Ranking antibody variants against a Bacteroidota nucleotidyltransferase

The starting design is an antibody Fv modelled across helices, strands and loops of its target, a nucleotidyltransferase from Bacteroidota. All structures and binding outcomes here come from computation, not measurement.

Target sequence: MVVERQKIRARLAAIKPILAQRYPIDSLAFFGSVARNEATNTSDIDILVEFNKPIGFQFFSLAKDLEDYLQMPVDLVSRNGIKPAYFVAIEPDLIYV

Starting design: VH: QVQLQESGPGLVKPSETLSLTCTVSGFSYDNEFSHWVRQAPGKGLEWLGVIYGYDDALYNTPFTSRLTISVDTSKNQFSLKLSSVTAADTAVYYCARNRRTPIEHWGQGTLVTVSS VL: EIVLTQSPDFQSVTPKEKVTITCRASQSVSSFLHWYQQKPDQSPKLLIKHVSTLLSGIPSRFSGSGSGTDFTLTINSLEAEDAATYYCQQNTGNLATFGQGTKLEIK

Backbone model:
Amino acid sequence: MVVERQKIRARLAAIKPILAQRYPIDSLAFFGSVARNEATNTSDIDILVEFNKPIGFQFFSLAKDLEDYLQMPVDLVSRNGIKPAYFVAIEPDLIYV
Amino acid sequence: QVQLQESGPGLVKPSETLSLTCTVSGFSYDNEFSHWVRQAPGKGLEWLGVIYGYDDALYNTPFTSRLTISVDTSKNQFSLKLSSVTAADTAVYYCARNRRTPIEHWGQGTLVTVSS
Amino acid sequence: EIVLTQSPDFQSVTPKEKVTITCRASQSVSSFLHWYQQKPDQSPKLLIKHVSTLLSGIPSRFSGSGSGTDFTLTINSLEAEDAATYYCQQNTGNLATFGQGTKLEIK
Repeated sequence: MVVERQKIRARLAAIKPILAQRYPIDSLAFFGSVARNEATNTSDIDILVEFNKPIGFQFFSLAKDLEDYLQMPVDLVSRNGIKPAYFVAIEPDLIYV
Repeated sequence: QVQLQESGPGLVKPSETLSLTCTVSGFSYDNEFSHWVRQAPGKGLEWLGVIYGYDDALYNTPFTSRLTISVDTSKNQFSLKLSSVTAADTAVYYCARNRRTPIEHWGQGTLVTVSS
Repeated sequence: EIVLTQSPDFQSVTPKEKVTITCRASQSVSSFLHWYQQKPDQSPKLLIKHVSTLLSGIPSRFSGSGSGTDFTLTINSLEAEDAATYYCQQNTGNLATFGQGTKLEIK
């Protein structure tokens, strides 16, 4: 089964306001193979999040909530936690919701 | 293969600041959580705190006024400073890291003794 | 603060026996409960993540179970190399905590 970019975009847009009530989310985006329409049924979804406060271990709770909602493995990445060169590399793929 | 190595003085005087550095070598992913955990002689593991990224730090409640964890991104290092130490702070100090899983990679540990 | 209480603190066991270690949380930790092994003079080693998922390279005689506040680490057919101290660990919310540890010795 091919993971559809537009379906993922729509589902993340729907859950974002709900997650923002529980987590200090400023922005939410996805990238990588799903964003490029190259994902397979074994692909993780790469999600970039930016927070307006320190998140701590709630980072893993957020990742689990996203996995449960999307029913696929999630590689959650914080904008605050990545090296500048890595951000430059993923920036062309980013799809914000 | 990620490797972690603690470094710093093995002896610190009471009331002074304990300062340790963890050097991360080998391949290191972005978005890793960097922890300090200690173990007093004959005792269990005690989680001290974590830093995610460069400034997103959380400290265990007893340490919030004395503990600072920081990152030097250019050297692939993170550090611990624990101020106003007493003999109760004598322990083996471990640095540790994880990305998606719970704490997975551990340093070998370094004994720090607080003594006059 | 979430307190993890392990039972027993210490157990002397015979090889080939089934060993059970429990961990009780003072409030729900959902599935964010993990098990570590620490041999004398060594760093802790992650055995089981998220209650029941064995890490690569961990022998299948180890298993984990439980949910919410009550968790169990089981060693089926204990081997001599399993003599160690075992810790449960939780990382829900903002803080991580470890249980006090369970030391296993071989008779």

Numbering is sequential along each chain. Antibody residues are marked heavy or light, and all others belong to the target.

The target's helical Phe57 sits among heavy His35, heavy Trp47, heavy Val50, light Asn91 and light Ala96. Heavy Phe33 and light Phe32 lie against the same helix. Heavy Asp30 and heavy Asn31 meet the stretch from Val77 to Lys83, while heavy Arg99 and heavy Arg100 pair with target aspartates. Each round edits the template, meaning the best design so far.

Round 1. Problem: Does predicted binding rise after heavy Arg100→Tyr + heavy Thr101→Asn? Solution: No, it falls. In the template, the CDR-H3 arginine forms salt bridges with the target's Asp44 and Asp75, and the threonine grazes Phe60. The variant cannot be placed reliably. Lost charge pairing is a plausible cause, though either edit could contribute.

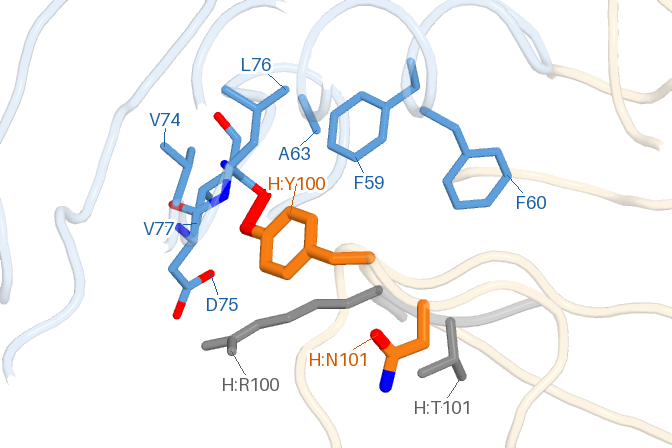
Heavy Arg100→Tyr + heavy Thr101→Asn near target Phe60 and Asp75, with old side chains gray, new ones orange and target residues blue. These views use one predicted model apiece and draw its polar contacts as dashes; a bond that most other predictions lack is treated as absent in the text.

Round 2. Problem: What is the expected outcome of heavy Phe33→Val? Solution: Probably diminished binding. This CDR-H1 ring rests against the target's Phe59 and Phe60, and no dependable arrangement emerges without it. Valine is also hydrophobic, but presumably too short to fill that space.

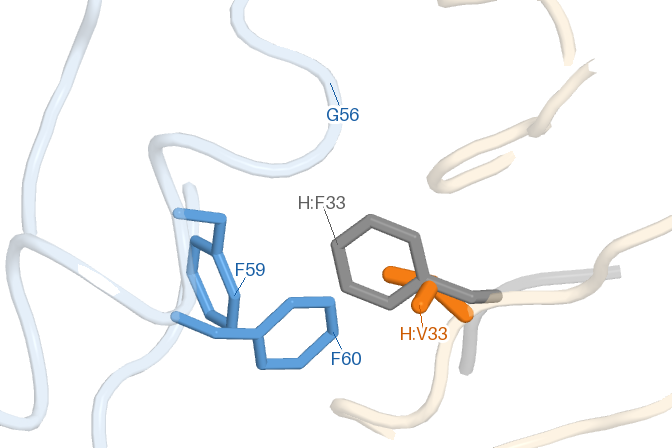
Heavy Phe33→Val beside target Gly56, Phe59 and Phe60.

Round 3. Problem: Does heavy Leu58→Phe make the antibody a less effective binder? Solution: No, it is predicted to be more effective, and this becomes the template. The CDR-H2 leucine lies against the target's Gly56, while phenylalanine also reaches Pro54. In this template, the flat ring seems to cover the loop better.

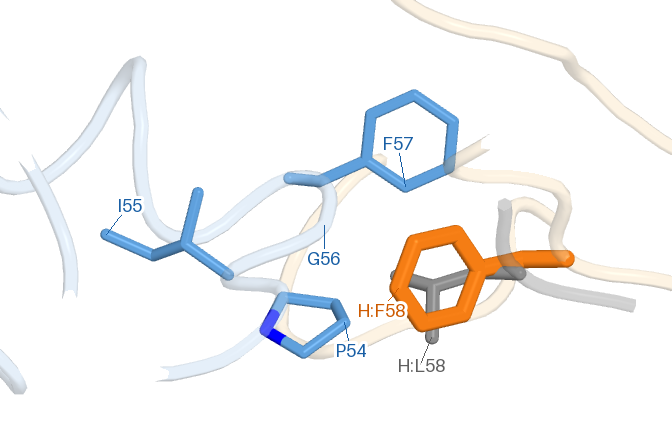
Heavy Leu58→Phe beside target Pro54, Gly56 and Phe57.

Round 4. Problem: Does modelled binding rise after light Phe32→Glu + light Gly93→Ser? Solution: No, it falls. The CDR-L1 ring covers the target's Phe60, Ser61 and Lys64, whereas glutamate only brushes Ser61. In CDR-L3, glycine's backbone hydrogen bonds to Phe57 and Gln58 give way to serine's faint contact with Phe57. Either loss could outweigh the contacts the heavy chain gains.

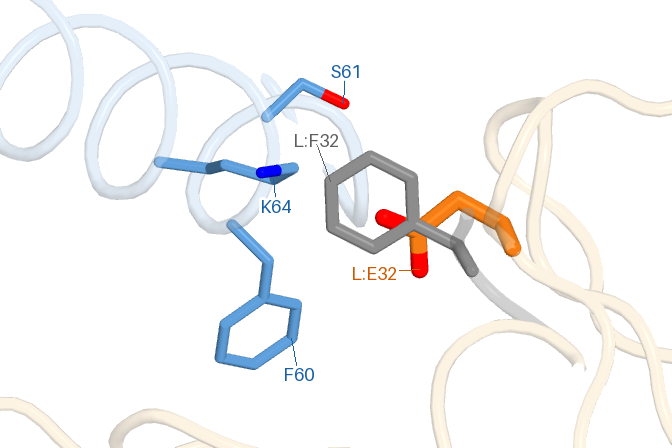
Light Phe32→Glu beside target Phe60, Ser61 and Lys64.

Round 5. Problem: What should we expect from heavy Tyr52→Asp + heavy Arg99→Tyr? Solution: Probably much weaker binding. The original tyrosine leans on the target's Ser78 and Gly81, and the arginine pairs with Asp75. The variant's placement is uncertain, but a more negative binder may suit this partly acidic site poorly.

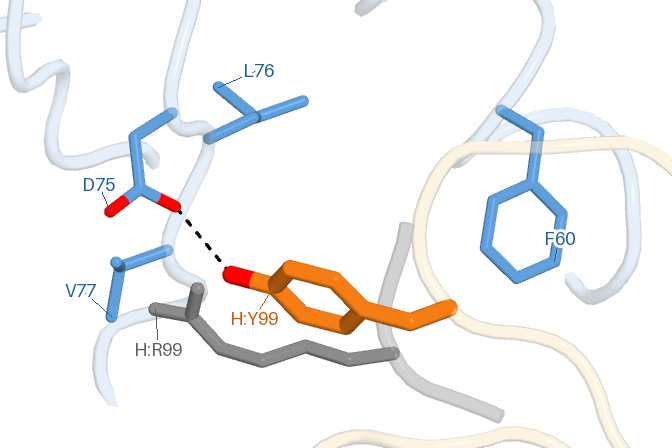
Heavy Arg99→Tyr near target Phe60, Asp75 and Val77.

Round 6. Problem: Does heavy Gly53→Glu + light Asn91→Asp make binding less effective? Solution: Yes, the prediction worsens. Glutamate, like the glycine before it, only skims the target loop around Gly81. Aspartate stays against Phe57 and adds a backbone hydrogen bond to Ser61, but heavy Asp30 and heavy Asn31 lose hydrogen bonds. Placing a charge against the target's aromatic ring may be costly.

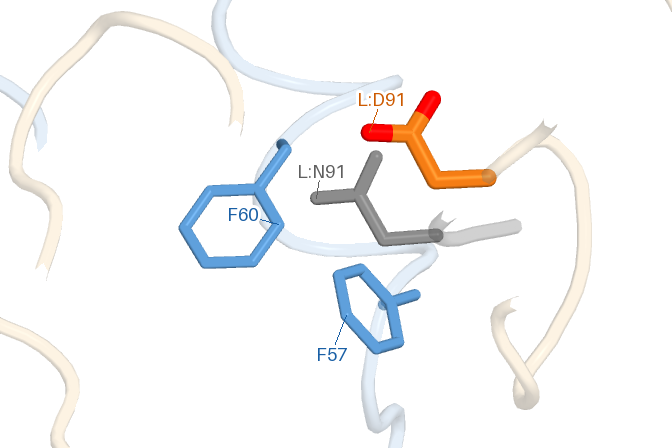
Light Asn91→Asp beside target Phe57 and Phe60.

Round 7. Problem: Does computed binding rise after heavy Tyr54→Phe + light Asn91→Leu? Solution: Yes, it rises, and both edits join the template. Phenylalanine settles onto the target's Ile82 and Lys83, which tyrosine scarcely reaches. Leucine keeps asparagine's contact with Phe57, although light Gly93 loses its bond to Gln58. Both edits remove polar groups, which may improve hydrophobic packing, but neither is tested alone.

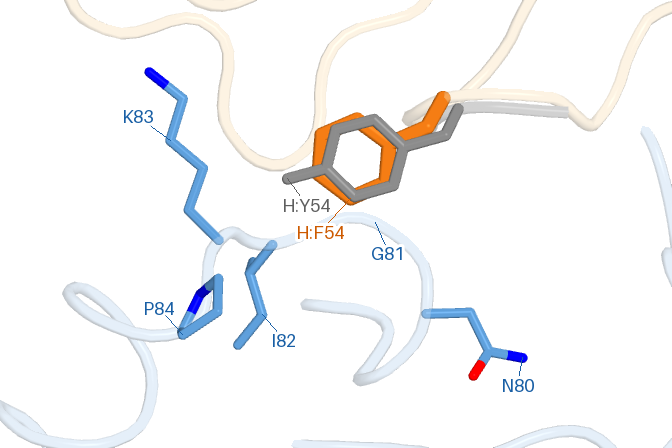
Heavy Tyr54→Phe beside target Gly81, Ile82 and Lys83.

Round 8. Problem: What is the expected outcome of heavy Phe33→Val on this template? Solution: Probably greatly diminished binding. The ring now touches the target's Phe57 as well as Phe59 and Phe60, and valine again leaves the complex poorly defined. A small, branched side chain apparently cannot span this aromatic cluster.

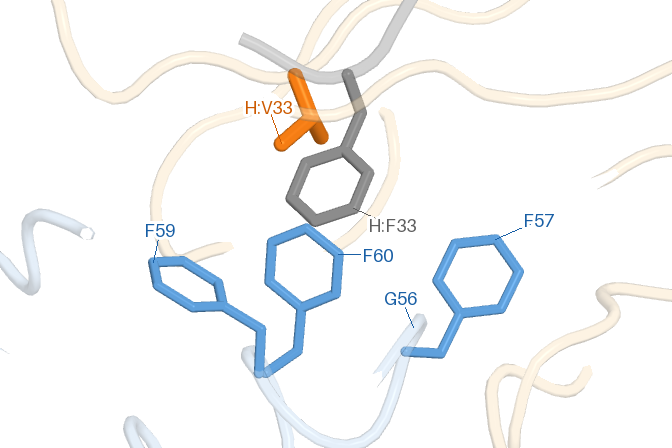
Heavy Phe33→Val among target Phe57, Phe59 and Phe60.

Round 9. Problem: Is the binder less effective with heavy Phe33→Val + light Thr92→Trp? Solution: Yes, it is predicted to be far less effective. The threonine only grazes the target's Phe57, and the variant has no trustworthy placement. Adding a large ring in CDR-L3 does not make up for removing the heavy-chain ring from the aromatic cluster.

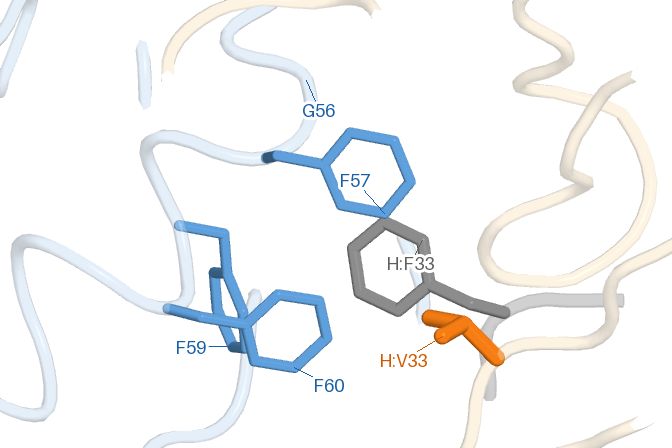
Heavy Phe33→Val with target Gly56, Phe57, Phe59 and Phe60.

Round 10. Problem: Does predicted binding rise after heavy Asn31→Val + light Ala96→Leu? Solution: No, it falls. Asparagine rests on the target's Val77 and hydrogen bonds to the backbone of Leu76, Ser78 and Gly81. Valine merely sits against Gly81, while leucine keeps alanine's contact with Phe57. Losing an amide suited to the strand's backbone is the likelier cause, though other contacts shift too.

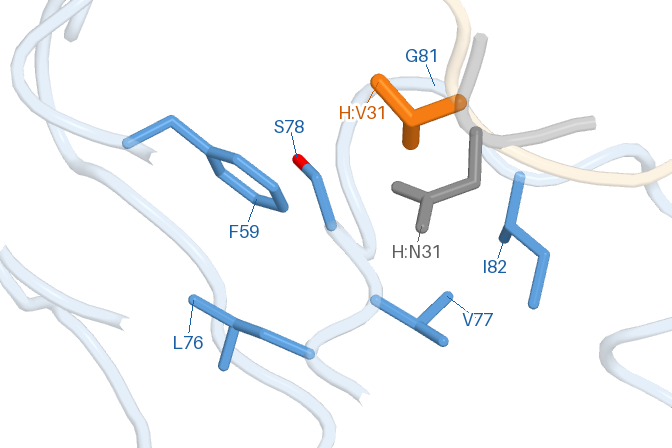
Heavy Asn31→Val beside target Leu76, Val77, Ser78 and Gly81.

Round 11. Problem: What should we expect from heavy Phe33→Met? Solution: Probably much weaker binding. With the ring gone from the target's Phe57, Phe59 and Phe60, the antibody cannot be positioned with confidence. Methionine is longer than valine and still hydrophobic, so aromatic shape seems to matter beyond reach alone.

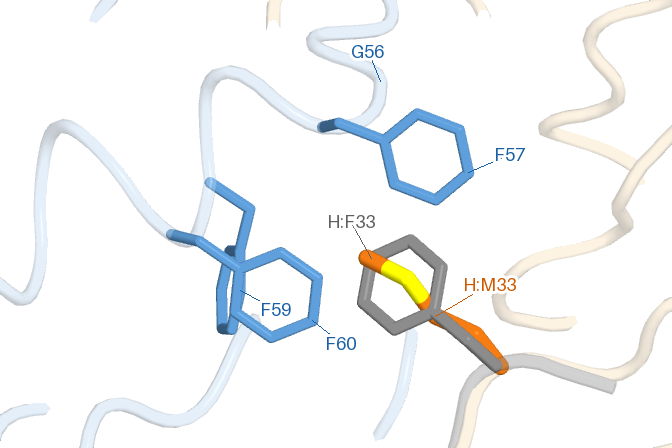
Heavy Phe33→Met among target Phe57, Phe59 and Phe60.

Round 12. Problem: Does heavy Arg100→Asp + light Thr92→Asn make binding less effective? Solution: Yes, the prediction is far worse. Arginine pairs with the target's Asp44, lies along Asp75 and bonds to Val74's backbone, while threonine hardly meets Phe57. The new contacts are uncertain, but the reversed charge would plausibly repel the target's aspartates.

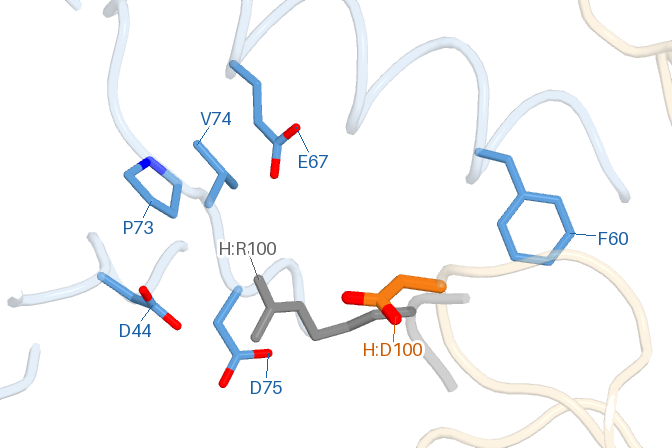
Heavy Arg100→Asp near target Asp44, Val74 and Asp75.

Round 13. Problem: Does modelled binding rise after heavy Asn98→Tyr + heavy Arg99→Ser? Solution: No, it falls sharply. Tyrosine presses on the target's Phe60, which asparagine only brushes. Serine, however, gives up the salt bridge to Asp75 and finds no lasting partner, and CDR-H1 contacts rearrange. The added packing may be a poor trade for that charge pair.

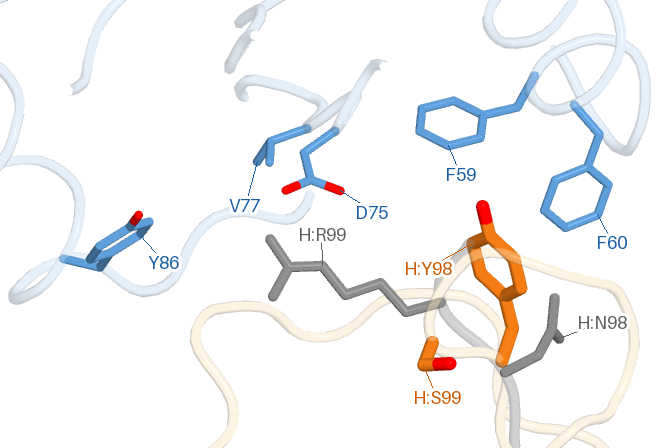
Heavy Asn98→Tyr + heavy Arg99→Ser near target Phe60 and Asp75.

Round 14. Problem: What is the expected outcome of heavy Phe54→Tyr + light Phe32→Tyr? Solution: Probably greatly diminished binding. The heavy-chain ring lets go of the target's Ile82 and Lys83, and the light-chain ring keeps Ser61 but loses Phe60 and Lys64. Each edit adds just a hydroxyl, suggesting that at least one site tolerates extra bulk or polarity poorly.

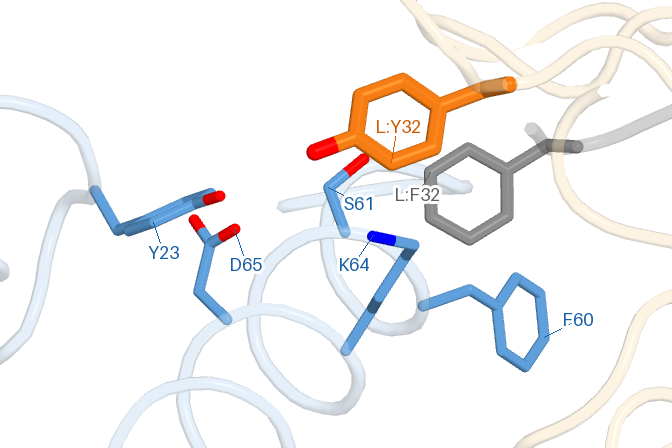
Light Phe32→Tyr beside target Phe60, Ser61 and Lys64.

Round 15. Problem: Is the binder less effective with heavy Tyr29→Phe + heavy Gly53→Phe? Solution: No, it is predicted to be more effective, and both edits carry forward. Where glycine only skims the target's Gly81, heavy Phe53 nestles against Ile55, Phe59, Ser78, Asn80 and Gly81. Heavy Tyr52 shifts to Gly56, and heavy Phe58 leaves Pro54. Heavy Phe29 loses tyrosine's faint touch on Lys83, so filling a partly hydrophobic hollow is an appealing explanation, though the edits are not separated.

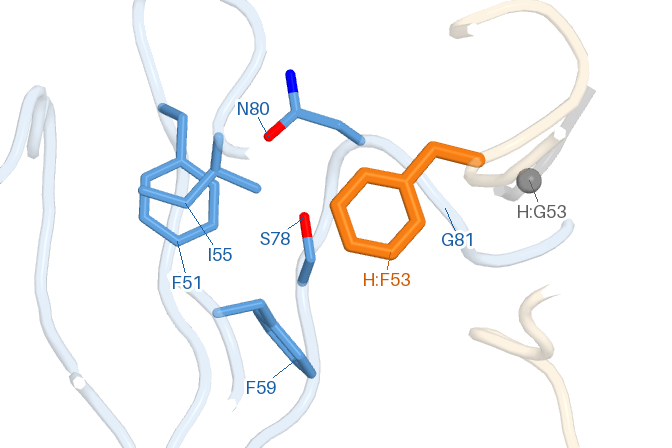
Heavy Gly53→Phe among target Ile55, Phe59, Ser78 and Gly81.

Round 16. Problem: Does computed binding rise after heavy Asp30→Lys + heavy Arg100→Tyr? Solution: No, it falls. Lysine trades aspartate's hold on the target's Ile82 and Lys83 for contact with Tyr86 and a salt bridge to Asp75. Tyrosine loses arginine's bridge to Asp44 but reaches Phe59 and Ala63 and hydrogen bonds to Asp75 and Leu76. These new contacts look reasonable and do not readily explain the drop.

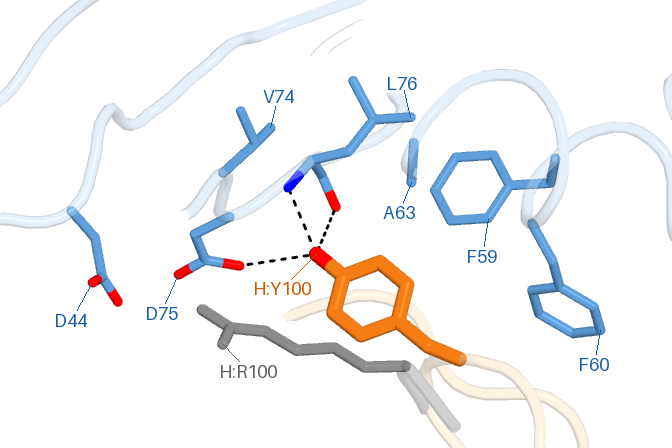
Heavy Arg100→Tyr near target Asp44, Phe59, Asp75 and Leu76.

Round 17. Problem: What should we expect from heavy Phe53→Tyr + heavy Arg99→Met? Solution: Probably much weaker binding. Tyrosine gains a hydrogen bond to the target's Ser78 but loses Phe59, and other CDR-H2 packing loosens. Methionine only brushes Phe59 and Phe60 and cannot replace the salt bridge to Asp75. Lost charge fits the earlier edits of this arginine, but both changes may contribute.

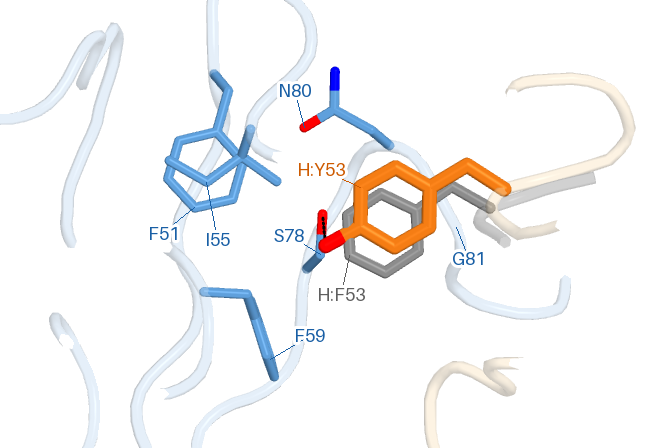
Heavy Phe53→Tyr among target Ile55, Phe59, Ser78 and Asn80.

Round 18. Problem: Does heavy Phe58→Leu make binding less effective? Solution: No, it is predicted to be more effective, and the edit stays. Phenylalanine now rests only on the target's Gly56, whereas leucine meets Phe57. Heavy Phe53 also releases Asn80. This reverses round 3, perhaps because the intervening edits have changed how CDR-H2 sits.

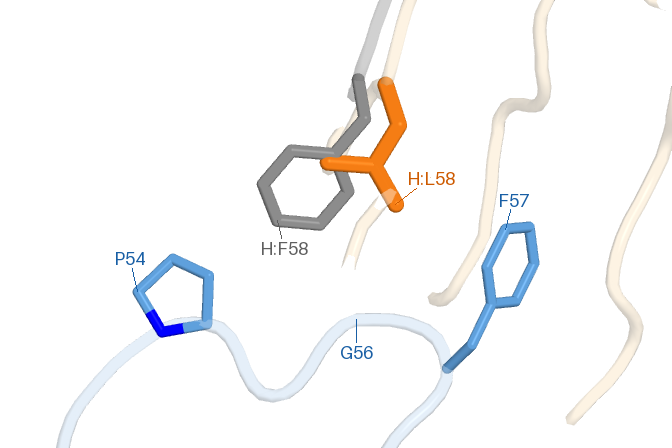
Heavy Phe58→Leu beside target Pro54, Gly56 and Phe57.

The round 18 design is the best overall, with a confidently modelled interface and predicted binding far better than the start's. It carries heavy Tyr29→Phe + heavy Gly53→Phe + heavy Tyr54→Phe + light Asn91→Leu.

Final design: VH: QVQLQESGPGLVKPSETLSLTCTVSGFSFDNEFSHWVRQAPGKGLEWLGVIYFFDDALYNTPFTSRLTISVDTSKNQFSLKLSSVTAADTAVYYCARNRRTPIEHWGQGTLVTVSS VL: EIVLTQSPDFQSVTPKEKVTITCRASQSVSSFLHWYQQKPDQSPKLLIKHVSTLLSGIPSRFSGSGSGTDFTLTINSLEAEDAATYYCQQLTGNLATFGQGTKLEIK

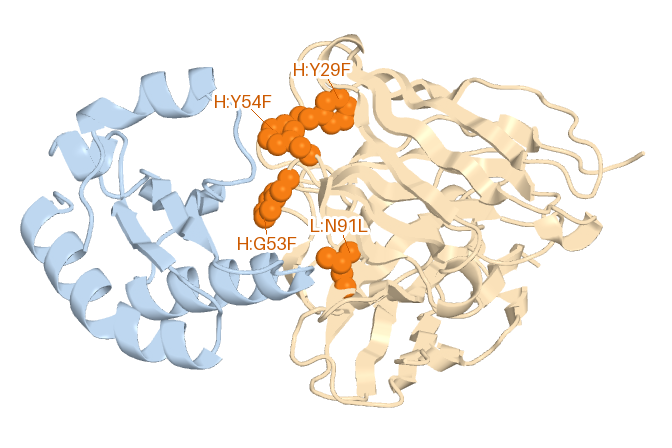
The final complex, with the target pale blue, the binder pale orange and side chains that differ from the start as orange spheres.

Against this target, the predictions favor a hydrophobic covering for the helix bearing Phe57, Phe59 and Phe60. The clearest case is phenylalanine at heavy 33, with paired edits also supporting phenylalanine at light 32 and leucine at light 91. Around the target's Gly81 loop, the favored designs have phenylalanines at heavy 53 and heavy 54. Whether heavy 58 does better as leucine or phenylalanine depends on the surrounding design.

On the polar side, the predictions favor arginines at heavy 99 and heavy 100 for the target's Asp75 and Asp44, with heavy Asp30, heavy Asn31 and light Gly93 hydrogen bonding to target backbone. They disfavor valine or methionine at heavy 33. Judging from paired edits, they also disfavor removing either arginine, adding acids beside the aromatic helix, or turning the interface phenylalanines into tyrosines.